The target is a bacterial YdhG-like domain-containing protein.

Target sequence: MEERKQIFYQIKSLMKKYEPSLVARSDFDSRYELWSEKEIEIDGRKRKEFYFAGLIIQSNYVGFYFMPIYTDASLKDIFESELLSTLKGKSCFHIKKLDKKLLTQIKKSLEIGFKLYKKRGWV

Starting minibinder: MTLEEFKKEYSPKDLFDDFEVQLYMLQTDEAKRIYNRAYEAYENRNKLSDEELYEIFYEVYEEFMELMNQ

The two are predicted to dock like this:
């Protein structure tokens, strides 16, 4: 638990700078999730909210949920193998240990994902 | 992944949280229907064996993965 709390807060500290452009709809000791609340249109459908990224402390890992990789699969080409090796499914990274190299990769991924959202007008 | 690998990777609570996030990410009626099956199974888990719960969750997981591939 203590290591997972450290992982959680280290990644959360990277995510906090995207507030208030992104809104923290969950902000608990074990869960932190950022959404856009800009009214947008995707594929002809209006949305008043759109998920960006989230953190959940789980039984054996910290789940890092990252919507940009789902919306643009080409982002996998710029992610490094250490981060990609934690990917389960399409958009959830299971972080079991966090070193400075992996933290830097997550920081870069967040920057790229946010720039993508800005470019597409989603935030 | 196989059902046995799935059961080793996830607890039921972890899976339920993951399914909720998948619903949030997709935000479609189809995702809601898939999530509701997991919700009902989880709320009634006292009436299910662990194996029965995992089989339902494995099906839900595969449906979310297929939906996300569209």
């Amino acid at each position: 638990m203590e290591e997972r709390k450290q992982i959680f807060y280290q990644i959360k500290s990277l995510m906090k700078k995207y507030e208030p452009s992104l809104v923290a709809r969950s902000d608990f000791d074990s869960r932190y999730e950022l959404w856009s609340e800009k009214e947008i249109e995707i594929d002809g459908r209006k949305r008043k909210e759109f998920y960006f990224a989230g953190l959940i402390i789980q039984s054996n890992y910290v789940g890092f949920y990252f919507m940009p990789i789902y919306t643009d699969a080409s982002l996998k080409d710029i992610f490094e193998s250490e981060l990609l090796s934690t990917l389960k499914g399409k958009s959830c990274f299971h972080i079991k240990k966090l070193d400075k190299k992996l933290l830097t990769q997550i920081k870069k991924s967040l920057e790229i994902g946010f720039k993508l959202y800005k470019k597409r007008g989603w935030v | 992944m196989t059902l046995e690998e799935f059961k080793k990777e996830y607890s039921p609570k972890d899976l339920f949280d993951d399914f909720e996030v998948q619903l949030y990410m997709l935000q479609t009626d189809e995702a809601k229907r898939i999530y509701n099956r997991a919700y009902e199974a989880y709320e009634n888990r006292n009436k299910l064996s662990d194996e029965e719960l995992y089989e339902i969750f494995y099906e839900v997981y595969e449906e979310f993965m297929e939906l996300m591939n569209q």

All structures and binding effects described here come from computation rather than measurement.

## Variant 1: Y24K

When you put Y24K into the binder, predicted affinity for the target rises sharply. On binder helix 2, the tyrosine rests against target W35. Lysine keeps that contact, adds one with target Y51 and forms a salt bridge with target E33. Its hydrocarbon stem and charged tip seem to suit this mixed aromatic and acidic patch, despite the like charge of target R31 nearby. Binder D17 also gains a salt bridge to R31 and contact with target I56. This becomes the working design.

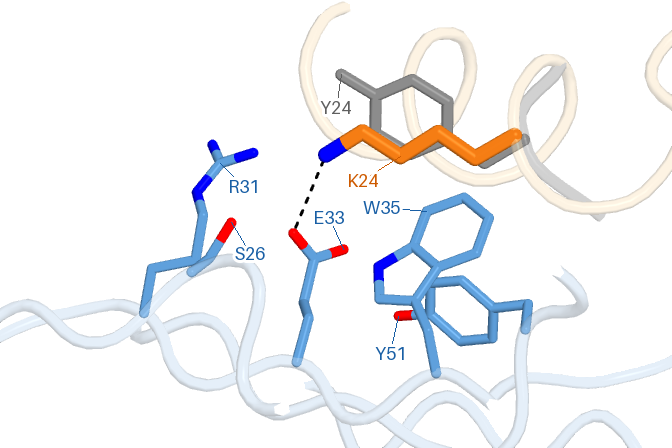
Y24K near target R31, E33, W35 and Y51, with the old side chain gray, the new one orange and target residues blue. These views use one predicted model apiece and draw its polar contacts as dashes; only those that persist from model to model count as bonds in the text.

## Variant 2: K24L and Q27Y

I'd call K24L with Q27Y a loser for predicted binding. Leucine still touches target W35 but gives up E33 and Y51, and binder D17 loses its new contacts. In the loop after helix 2, binder Q27 hydrogen-bonds with target R45, R47 and E49, which tyrosine only grazes. Both mutations remove polar interactions, so either could be responsible.

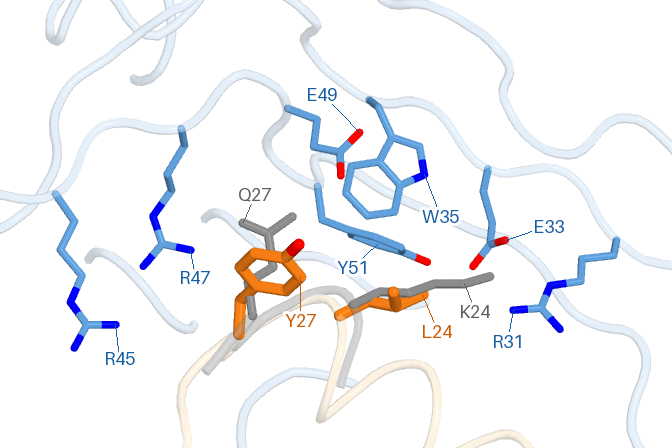
K24L and Q27Y with target R31, E33, W35, R45, R47, E49 and Y51.

## Variant 3: M25E

Note on M25E: modelled binding goes down steeply. This helix 2 methionine nestles among target Y51, Y65, M67 and S91. With glutamate, no reliable bound structure emerges, so there are no new contacts to inspect. The likely problem is the cost of burying a charge in a largely hydrophobic pocket.

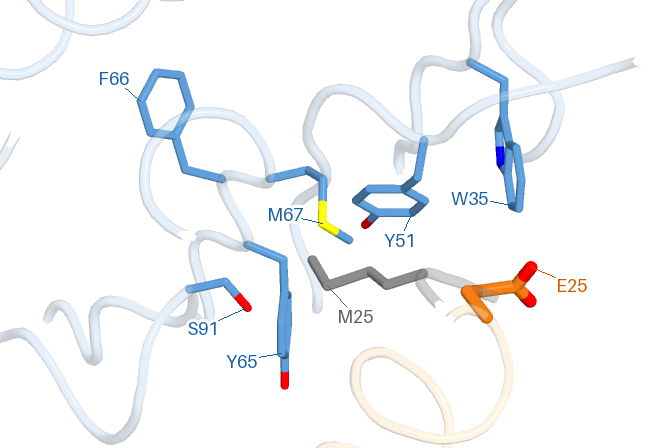
M25E among target W35, Y51, Y65, F66, M67 and S91.

## Variant 4: D14N and L26H

The binder bearing D14N and L26H, both on helix 2, is predicted to fall far short of the working design. Asparagine keeps a hydrogen bond to target S59 but loses the aspartate's backbone-mediated bonds with Q58 and S59, and binder S11 lets go of S59 too. Histidine preserves the leucine's contacts with target R47 and Y70 and adds a hydrogen bond to Y70. The thinner network makes D14N a suspect, but the pair cannot separate the two effects.

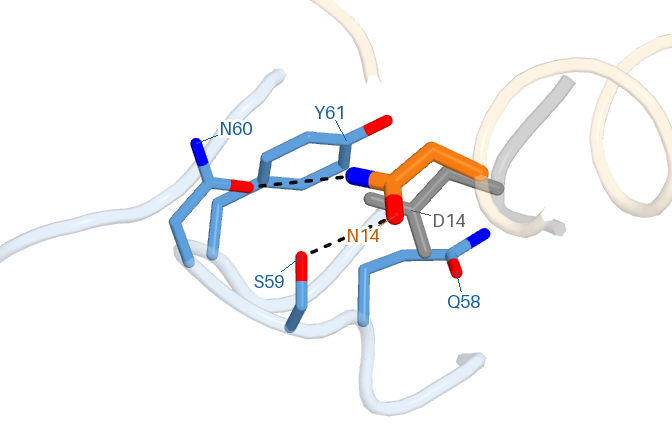
D14N beside target Q58, S59, N60 and Y61.

## Variant 5: M68L

Under M68L, computed binding is essentially unaffected. On helix 4, either side chain lies against target Y70 and K90, suggesting that a similarly sized hydrophobic group is enough here. The working design keeps M68.

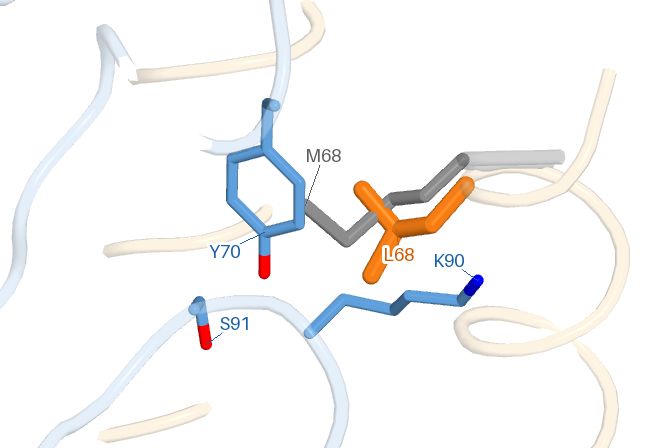
M68L next to target Y70, K90 and S91.

## Variant 6: D18R

The predicted binding verdict on D18R: much worse. The helix 2 aspartate touches and hydrogen-bonds to target Y65, whereas the arginine variant cannot be placed on the target with confidence. Arginine's length, its positive charge or both may be a poor match for this site.

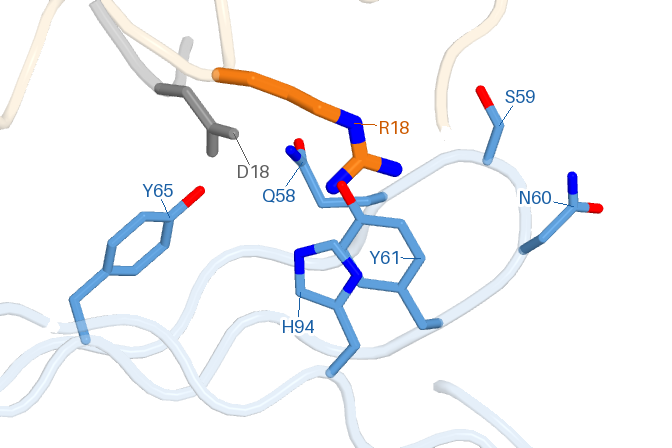
D18R laid onto the earlier design's pose, near target Q58, Y61, Y65 and H94.

## Variant 7: S11T and T28I

When you put the loop mutations S11T and T28I into the binder, predicted affinity holds. Threonine retains a hydroxyl and, like serine, hydrogen-bonds to target S59. Binder position 28 only brushes target R45 before and after. A new salt bridge from binder E9 to target K96 brings no evident net gain, and neither mutation is kept.

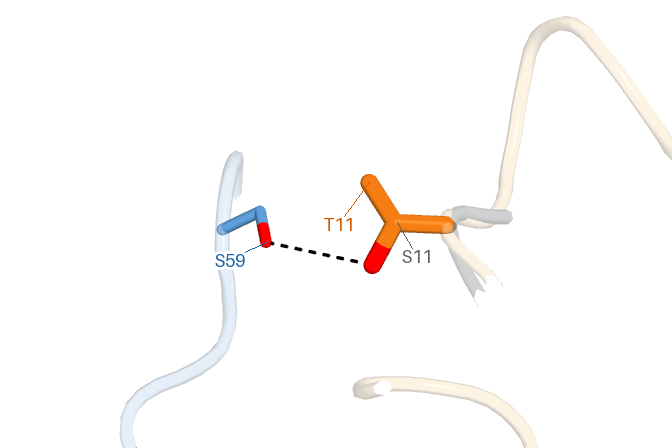
S11T beside target S59.

## Variant 8: E9D and D18H

I'd call E9D with D18H a winner for predicted binding. On helix 1, the shorter D9 loses the glutamate's hydrogen bond to target H94 and scarcely reaches target N60. Binder H18 keeps the hydrogen bond to target Y65, with less packing against it. These contacts do not explain the gain. Both mutations join Y24K in the working design.

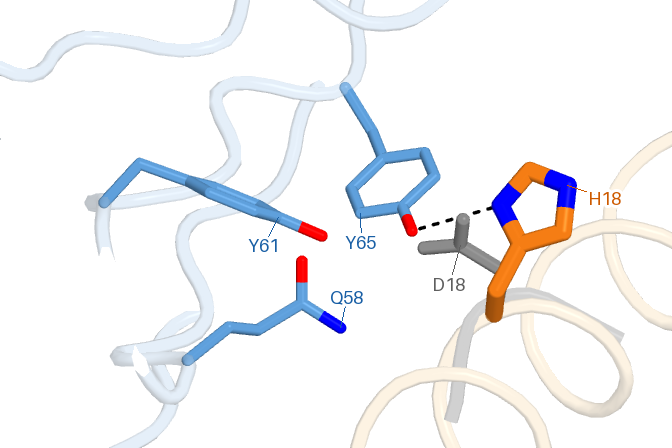
D18H with target Q58, Y61 and Y65.

## Variant 9: M25E

Note on M25E in this new background: computed binding again drops a long way. Methionine still sits against target Y51, Y65, M67 and S91, and glutamate again leaves no trustworthy complex. The pocket's apparent preference for a nonpolar side chain survives the changes elsewhere.

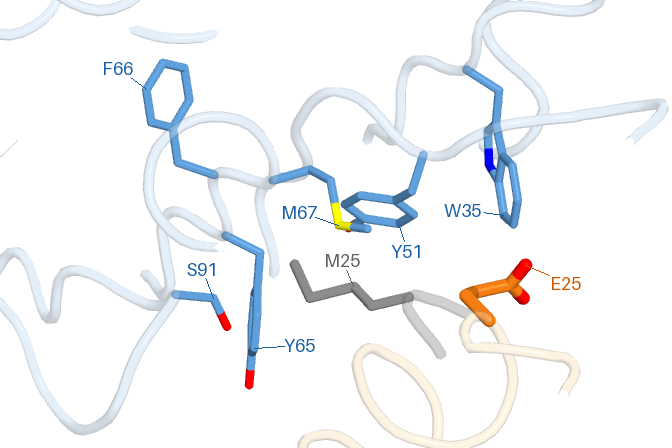
M25E laid onto the earlier design's pose, among target Y51, Y65, M67 and S91.

## Variant 10: D17S and N69S

The binder bearing D17S and N69S underperforms the working design by a wide predicted margin. On helix 2, S17 trades the salt bridge to target R31 and contact with I56 for a hydrogen bond to target Q58. On helix 4, S69 loses the asparagine's hydrogen bond to target K90. Either loss could matter.

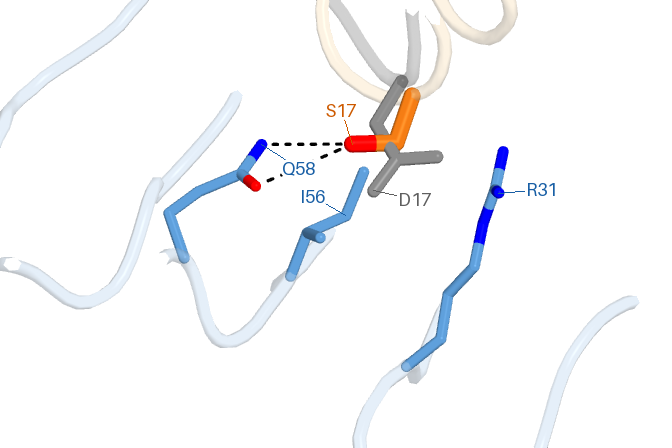
D17S near target R31, I56 and Q58.

## Variant 11: L67E

Under L67E, modelled binding is about the same. This helix 4 position only skims target Y70 with either side chain, so the charge can probably stay exposed to water. The working design keeps L67.

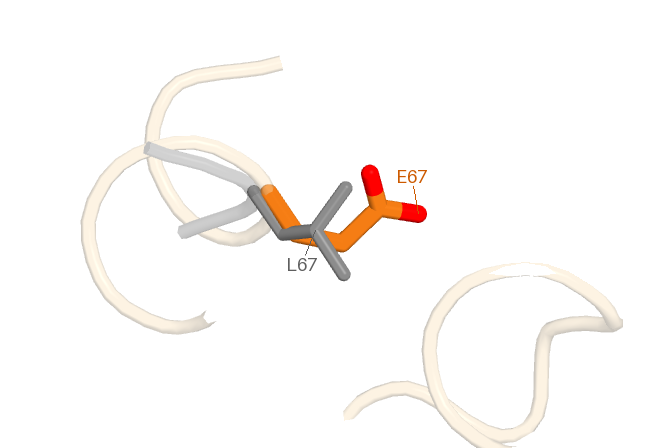
L67E, with no target residue close enough to be drawn.

## Variant 12: D9E

The predicted binding verdict on D9E: steady. Aspartate makes only glancing contact with target N60, and glutamate does little more with target N60, Y61 and K96. Because this reversal leaves H18 in place, it points to D18H as the source of the gain in variant 8. D9 stays.

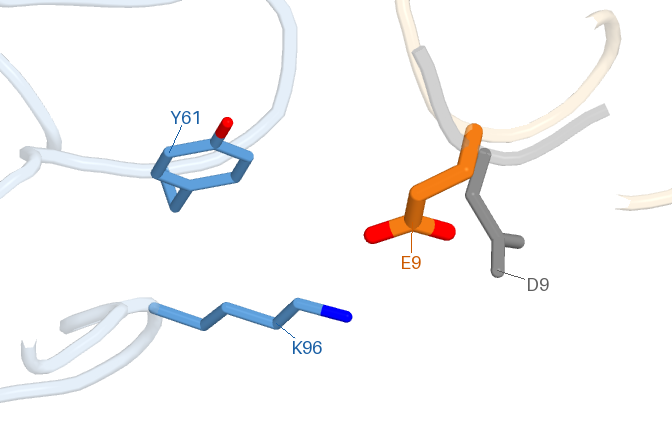
D9E near target Y61 and K96.

## Variant 13: D9E and D17S

When you put D9E and D17S into the binder, expected affinity falls sharply. Binder E9 now hydrogen-bonds to target H94, while S17 again exchanges target R31 and I56 for Q58. As in variant 10, binder S11 and D14 lose bonds to target S59 and Q58, respectively. Since D9E alone is neutral, D17S is the likely cause, plausibly because a small, uncharged serine cannot replace the salt bridge.

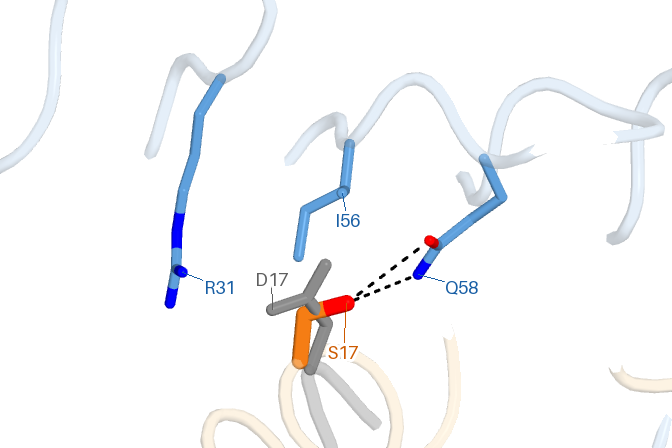
D17S with target R31, I56 and Q58.

## Variant 14: Y10V and Q22L

I'd call Y10V with Q22L a loser for computed binding. In the loop before helix 2, binder Y10 spans target Y61 and H94, while the smaller valine reaches only Y61. On helix 2, position 22 is marginal: glutamine grazes target Y65 and S91, and leucine just S91. Losing the aromatic ring is a reasonable explanation, though Q22L may contribute.

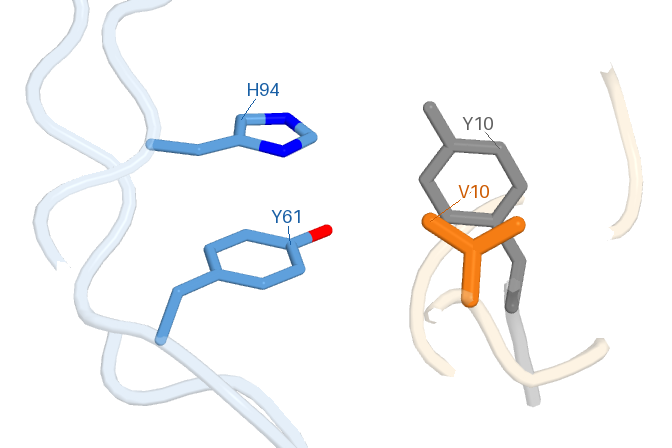
Y10V beside target Y61 and H94.

## Variant 15: D14E

Note on D14E: predicted binding goes down. Glutamate still touches target Q58 and gains a hydrogen bond to target Y61, but abandons the aspartate's bonds with Q58 and S59. Binder S11 also loses target S59, and binder Y10 loses target H94. The charge is unchanged, so the extra length probably disrupts a closely fitted network.

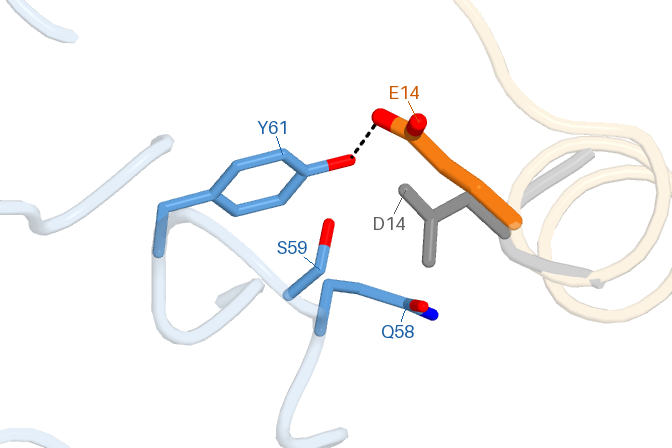
D14E against target Q58, S59 and Y61.

## Variant 16: K32E

The binder bearing K32E is predicted to perform like the working design. Neither residue at this helix 3 position makes lasting contact with the target, which may be why reversing the charge matters so little. K32 stays.

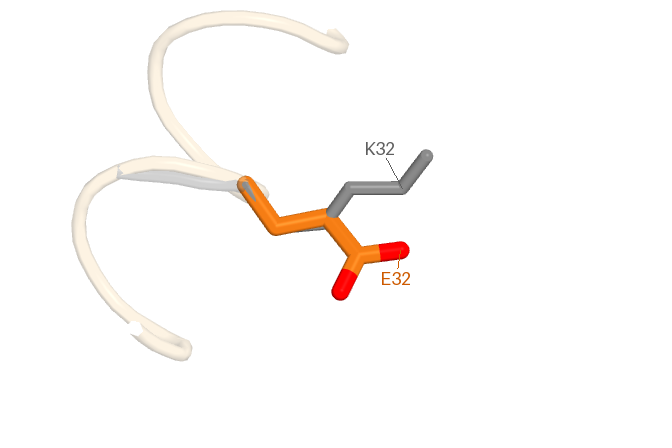
K32E, with no target residue near enough to show.

## Variant 17: Q27D

Under Q27D, expected binding is largely unaffected. Aspartate keeps the binder loop's backbone hydrogen bond to target R45 but drops the glutamine's bonds with target R47 and E49. Those may be dispensable, or attraction to the nearby arginines may compensate. The mutation is not carried forward.

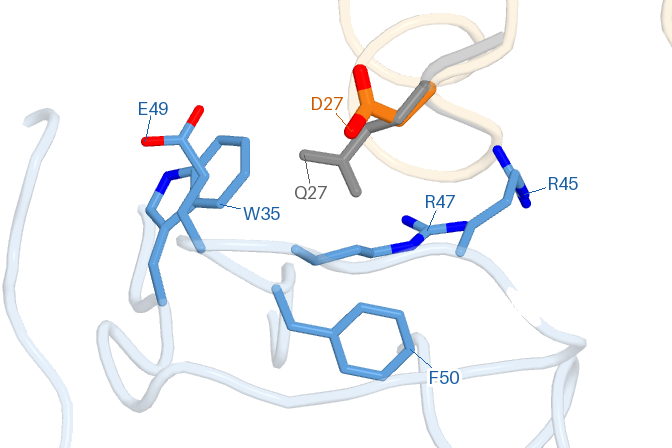
Q27D near target W35, R45, R47, E49 and F50.

## The final design

The best design is variant 8, carrying E9D, D18H and Y24K. It is predicted to bind far better than the starting minibinder, with a confidently modelled interface.

Final sequence: MTLEEFKKDYSPKDLFDHFEVQLKMLQTDEAKRIYNRAYEAYENRNKLSDEELYEIFYEVYEEFMELMNQ

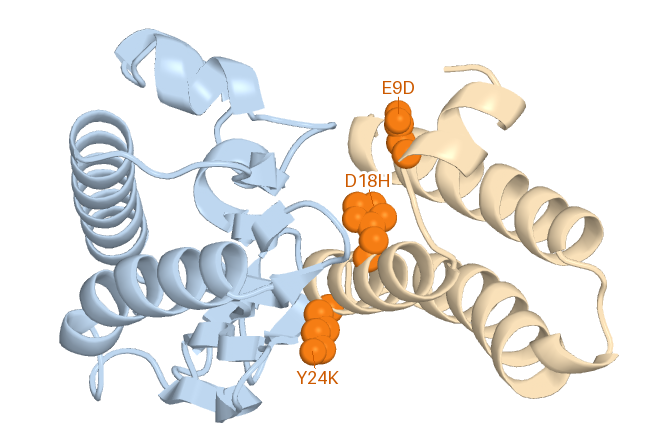
The final complex, with the target pale blue, the binder pale orange and the side chains changed by E9D, D18H and Y24K as orange spheres.

## What this target wants

The predictions favor an interface built around binder helix 2. They prefer lysine at 24, reaching target E33 alongside W35 and Y51, and hydrophobic methionine at 25, among target Y51, Y65 and M67. Aspartate suits binder position 14, where its short side chain fits target Q58 and S59, and position 17, where it pairs with target R31. At binder position 18, histidine is the best tested partner for target Y65.

Around this core, the modelled interface keeps an aromatic ring at binder position 10, a hydroxyl at 11 and methionine or leucine at 68, although the evidence for 10 and 11 comes from paired mutations. Binder positions 9, 28, 32 and 67 tolerate the changes tried, and 27 accepts aspartate. The predictions argue against glutamate at 25, arginine at 18, lengthening the acid at 14 or removing it at 17.